User: How can a binder grip a surface where greasy side chains sit among charged ones and exposed backbone? The target is an Imm6 family immunity protein from an unclassified Paenibacillus, and the binder is a nanobody.

Target: MKEWEYTELTGCKVNDWSILPINKKIIFYLGLSEFIVQSFSDNNFFEDARNALDICWRWLETKIPAGDEIYALLDDGTEFGGLFIKMQMDEHEENEARWDCIVDAVSFVNKQAYILEGARYLPAPIENVDEDLIIHFLDRFHSINPENKNIVADFFGYILNTDIYTKEDMVTYFNK

Starting binder: EVQLVESGGGLVQAGGSLRLSCVASGITVEEAYLAWYRQPPGNERDWVATIWQDTLRYADSVKGRFTVSRDNAKNTLYLQMNSLEPEDTATYYCWDWEYDIWGQGTLVTVSS

Expert: It must cover the nonpolar patches while finding partners for any polar groups it buries. All structures and outcomes here are computed, not measured. Numbering is sequential along each chain, without an antibody scheme.

User: Classify the binder substitutions arginine 57 to alanine and tryptophan 97 to tyrosine: enhancing, neutral or detrimental?

Expert: Detrimental, by prediction. In the starting design, Arg57 in CDR2 hydrogen-bonds to the target's Leu116 backbone, while Trp97 in CDR3 covers target Ile22, Ile26, Trp59 and Leu116. With both shortened, no reliable pose emerges, so the start remains the incumbent.

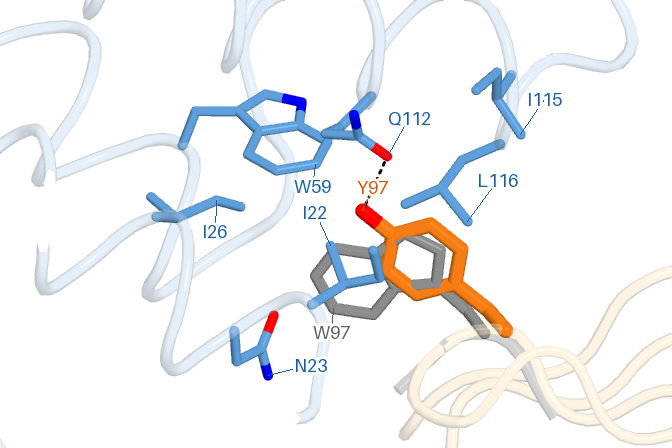
Tryptophan 97 to tyrosine near target Ile22 and Gln112, with the old side chain gray, the new orange and the target blue. These views use one predicted model apiece and draw its polar contacts as dashes; the text goes by what most predictions agree on, which may be fewer bonds.

User: With tyrosine 33 to arginine and glutamate 98 to phenylalanine, what happens to binding?

Expert: Predicted binding decreases, and the pose is uncertain. Arginine in CDR1 may dislike Tyr33's place against target Lys63, and phenylalanine lacks Glu98's polar group for bonding to target Asn23.

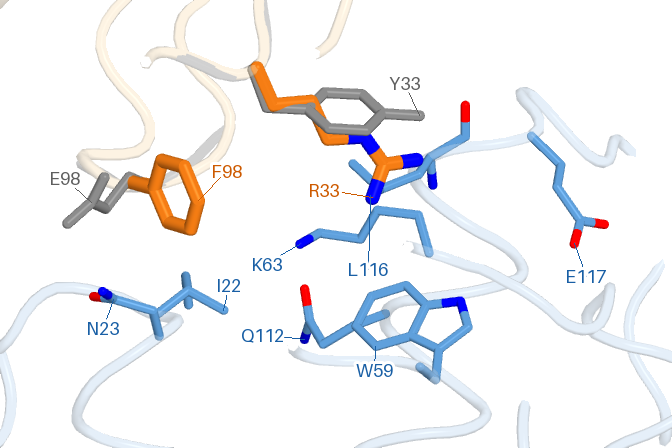
Tyrosine 33 to arginine and glutamate 98 to phenylalanine, overlaid on the earlier pose near target Asn23 and Lys63.

User: Are arginine 57 to tyrosine and tryptophan 97 to tyrosine tolerated?

Expert: Yes, predicted affinity even improves greatly, making this the incumbent. The binder shifts: Tyr57 lies against target Leu116 and Glu117, and Tyr97 meets Ile22 and Ile115 while keeping a hydrogen bond to Gln112. Only position 57 differs from the alanine design, so its ring probably supplies useful packing.

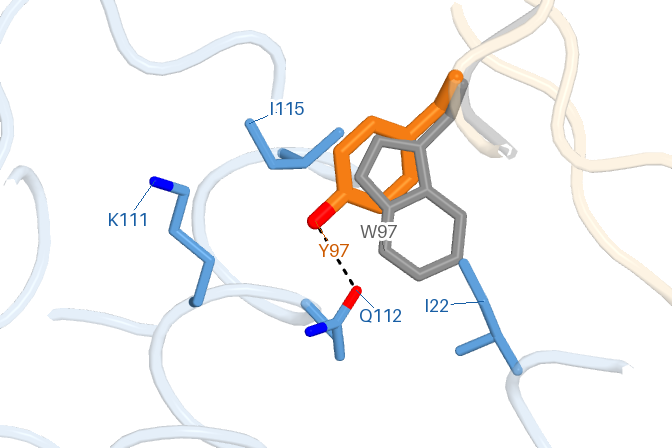
Tryptophan 97 to tyrosine near target Gln112 and Ile115, with the old binder overlaid on the new pose.

User: After tyrosine 33 to aspartate and threonine 50 to phenylalanine, how well does it bind?

Expert: Far less well, the predictions suggest, with no dependable pose. Tyr33 and CDR2's Thr50 both hydrogen-bond to the target's Leu116 backbone. Aspartate puts charge beside a greasy patch, and phenylalanine may crowd it.

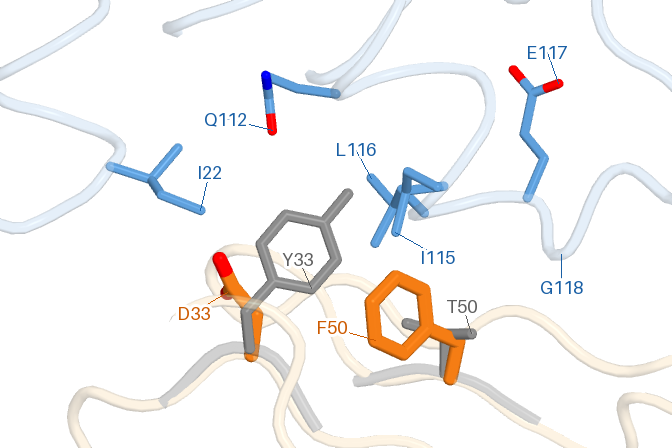
Tyrosine 33 to aspartate and threonine 50 to phenylalanine, overlaid on the earlier pose near target Leu116.

User: What would you anticipate from tryptophan 52 to phenylalanine and glutamate 98 to aspartate?

Expert: A predicted improvement, and a new incumbent. Phe52 in CDR2 keeps tryptophan's contacts with target Ile22, Asn23, Trp59 and Lys63. Asp98 still bonds to the Ile22 backbone and also touches Pro21. The shorter side chains may fit more comfortably, but neither is tested alone.

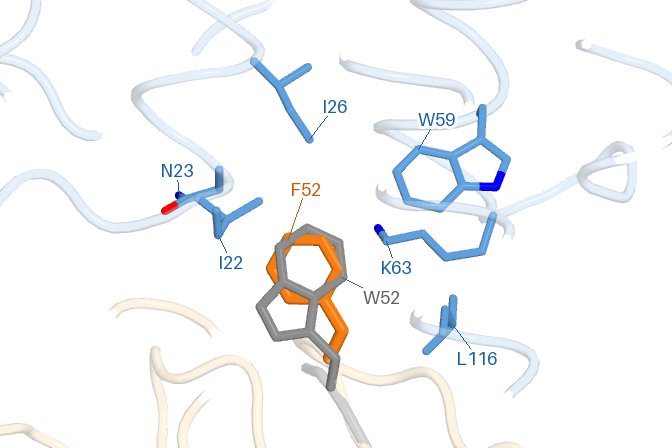
Tryptophan 52 to phenylalanine near target Trp59 and Lys63.

User: Which binds more tightly, the incumbent or a design with tyrosine 33 to leucine and phenylalanine 52 to valine?

Expert: The incumbent, as modelled. The pose shifts, and both new side chains settle on target Lys63 and Leu116. Losing Tyr33's hydrogen bonds and Phe52's reach toward target Trp59 may cost more than this repays.

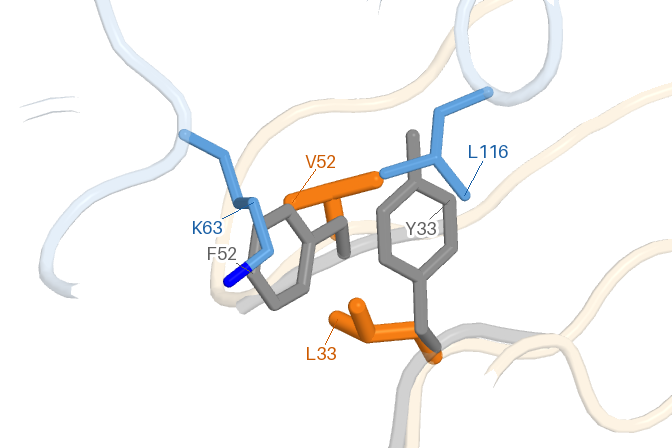
Tyrosine 33 to leucine and phenylalanine 52 to valine near target Lys63 and Leu116, with the old binder overlaid on the new pose.

User: How would you classify threonine 50 to arginine with tyrosine 57 to asparagine?

Expert: Strongly detrimental in the prediction. Both original residues rest on target Leu116, which probably suits these very polar replacements poorly. The binder docks differently, and neither holds a consistent contact.

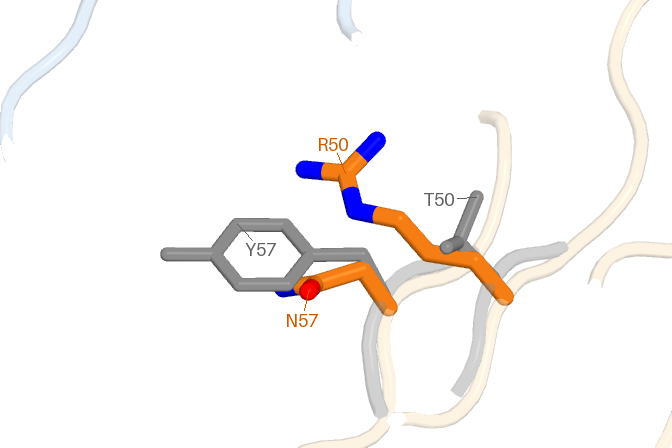
Threonine 50 to arginine and tyrosine 57 to asparagine, with the old binder overlaid on the new pose.

User: What happens with phenylalanine 52 to tryptophan and tyrosine 57 to lysine?

Expert: Predicted binding drops sharply, leaving no trustworthy pose. Position 52 regains bulk beside target Trp59, and position 57 loses its ring against target Leu116. Earlier incumbents accommodate Trp52, so the combination may matter.

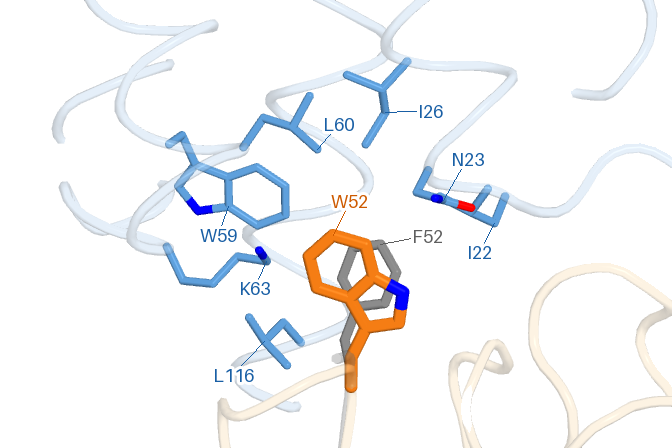
Phenylalanine 52 to tryptophan, overlaid on the earlier pose near target Trp59 and Lys63.

User: Are threonine 50 to lysine and tyrosine 97 to arginine tolerated?

Expert: No, much predicted affinity is lost, and the pose is unresolved. Thr50 touches target Leu116, and Tyr97 touches Ile22 and Ile115. Burying positive charges against these hydrocarbons is probably costly.

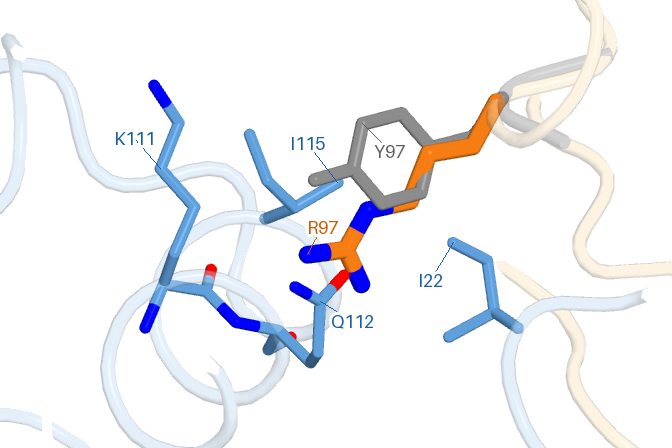
Tyrosine 97 to arginine, overlaid on the earlier pose near target Ile22 and Ile115.

User: How well does it bind after phenylalanine 52 to tryptophan and tyrosine 57 to aspartate?

Expert: Far less well, as computed. In a different pose, Trp52 only grazes target Leu60 through Lys63, and Asp57 finds no lasting partner. Target Glu117, formerly against Tyr57, may repel the aspartate.

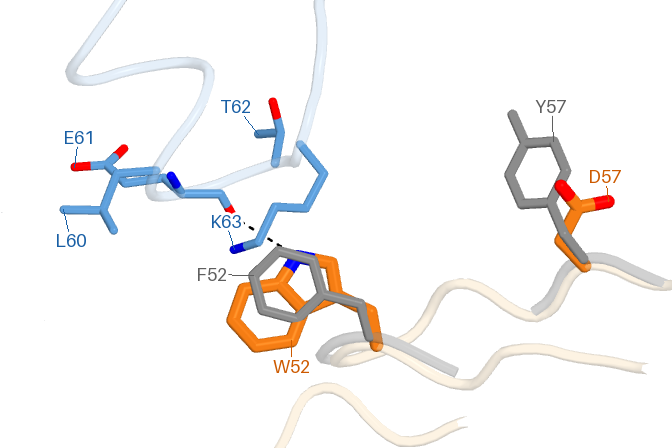
Phenylalanine 52 to tryptophan and tyrosine 57 to aspartate near target Leu60 through Lys63, with the old binder overlaid on the new pose.

User: What would you expect from tyrosine 33 to valine and tyrosine 57 to lysine?

Expert: A large predicted improvement, giving the next incumbent. Val33 keeps only the contact with target Leu116. In the shifted pose, Lys57 forms a salt bridge with target Glu117 and bonds to the Lys63 backbone, while binder Thr55 bonds to target Thr62's backbone. Lys57 fares badly alongside Tyr33 and Trp52, so smaller neighbours may permit this arrangement.

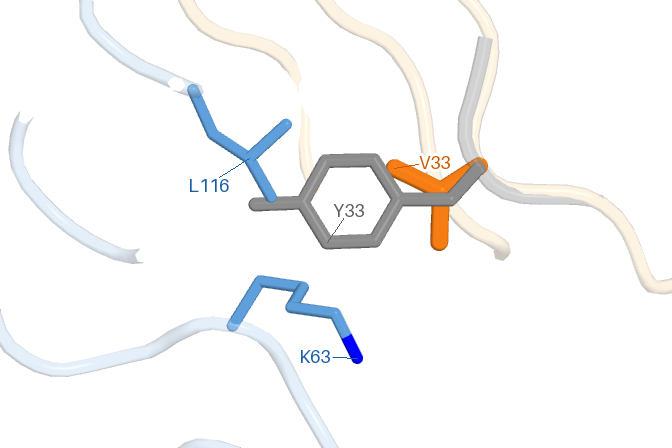
Tyrosine 33 to valine near target Lys63 and Leu116, with the old binder overlaid on the new pose.

User: Compare threonine 50 to valine plus aspartate 98 to glutamate with the incumbent: which binds more tightly?

Expert: The incumbent, by a wide predicted margin. Glu98 keeps similar contacts around target Ile22 and Asn23. Valine matches threonine's shape but lacks the hydroxyl, and the bond to target Leu116's backbone disappears, as does Lys57's to target Lys63. Those losses plausibly contribute.

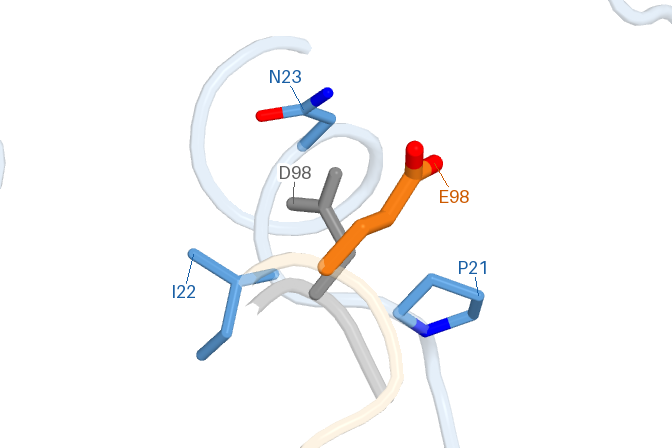
Aspartate 98 to glutamate near target Pro21, Ile22 and Asn23.

User: Are lysine 57 to leucine and tyrosine 99 to tryptophan enhancing, neutral or detrimental?

Expert: Neutral, by prediction, so the incumbent stays. Leu57 trades lysine's polar bonds for packing against target Glu117, and Trp99 in CDR3 rests on target Pro21 as tyrosine does. The salt bridge appears dispensable here.

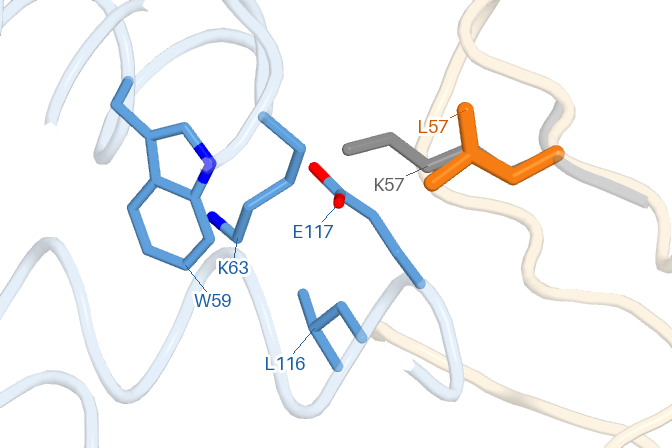
Lysine 57 to leucine near target Lys63 and Glu117.

User: What do lysine 57 to arginine and tyrosine 97 to phenylalanine do to binding?

Expert: Predicted binding stays put, and so does the incumbent. Arg57 keeps the bond to target Lys63's backbone, without the salt bridge. Phe97 loses the hydrogen bond to target Gln112 but adds contact with Trp59, suggesting the ring matters more than the hydroxyl.

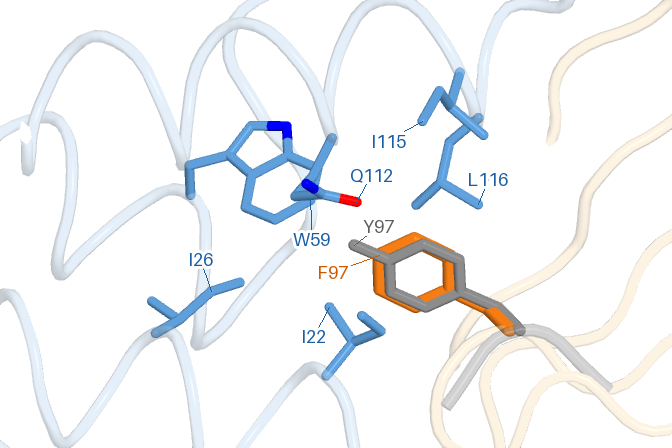
Tyrosine 97 to phenylalanine near target Trp59 and Gln112.

User: Are valine 33 to methionine and tyrosine 97 to methionine tolerated?

Expert: No, predicted affinity falls steeply. Met33 extends beyond target Leu116 to Lys63, while Met97 loses contact with target Ile22 and the bond to Gln112. A flexible chain may fill this spot less well than a ring.

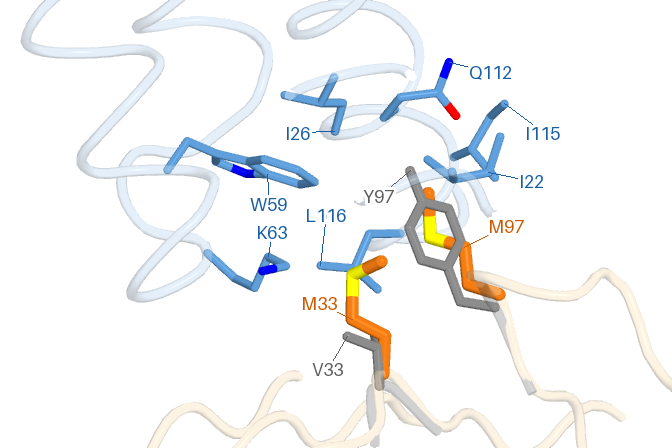
Valine 33 to methionine and tyrosine 97 to methionine near target Ile22, Lys63 and Leu116.

User: After valine 33 to alanine and threonine 55 to arginine, how well does it bind?

Expert: Much less well, as modelled. Ala33 still touches target Leu116, and Arg55 keeps the bond to target Thr62, though Lys57's bond to target Lys63 disappears. Such modest changes do not fully explain the drop.

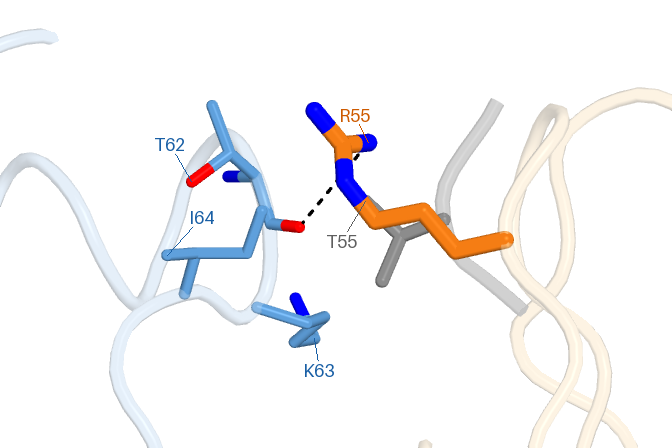
Threonine 55 to arginine near target Thr62, Lys63 and Ile64.

User: What would you anticipate from phenylalanine 52 to tryptophan and aspartate 98 to leucine?

Expert: A steep predicted decline. Trp52 still meets target Thr62 and Lys63, but binder Thr50 and Thr55 lose interactions, perhaps through crowding. Leu98 keeps the backbone pairing with target Ile22 but loses aspartate's bond to the Asn23 backbone.

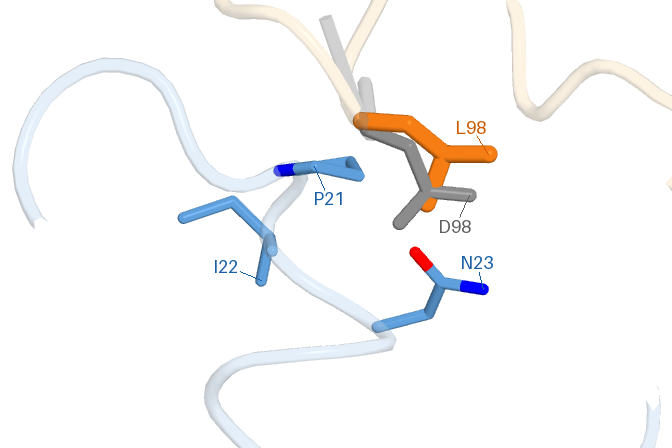
Aspartate 98 to leucine near target Ile22 and Asn23.

User: Which design is best overall, and what does this target want?

Expert: The one carrying Val33, Phe52, Lys57, Tyr97 and Asp98, which has a confidently modelled interface and is predicted to bind far better than the start.

Final binder: EVQLVESGGGLVQAGGSLRLSCVASGITVEEAVLAWYRQPPGNERDWVATIFQDTLKYADSVKGRFTVSRDNAKNTLYLQMNSLEPEDTATYYCWDYDYDIWGQGTLVTVSS

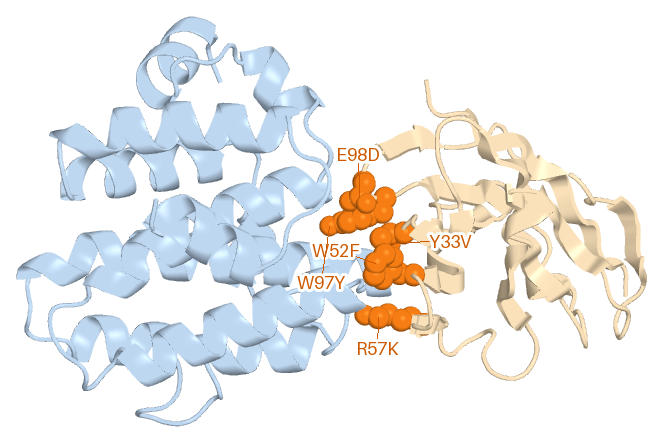
The final complex, with the target pale blue, the binder pale orange and the changed side chains as orange spheres.

The predictions favor covering the target's helical Leu116 with compact Val33 and Thr50, whose hydroxyl can reach the backbone, and placing an aromatic ring at 97 against target Ile22, Gln112 and Leu116. They favor Phe52 and Thr55 along the target's Thr62 to Ile64 stretch, and Asp98 bonding to the backbone at target Ile22 and Asn23. Position 57, beside target Glu117, accepts lysine, arginine or leucine in this setting.

Around the edge, the binder's framework Asp46 pairs with target Arg120 and Trp47 covers Leu116 through Gly118, while binder Trp95 and Tyr99 meet target Ile115 and Pro21. None of the framework contacts is tested by substitution.

The predictions disfavor charge at 33, 50 or 97, replacing Thr50, an acid at 57, and restoring tryptophan at 52. Because every substitution comes paired, these preferences are inferences and may depend on their neighbours.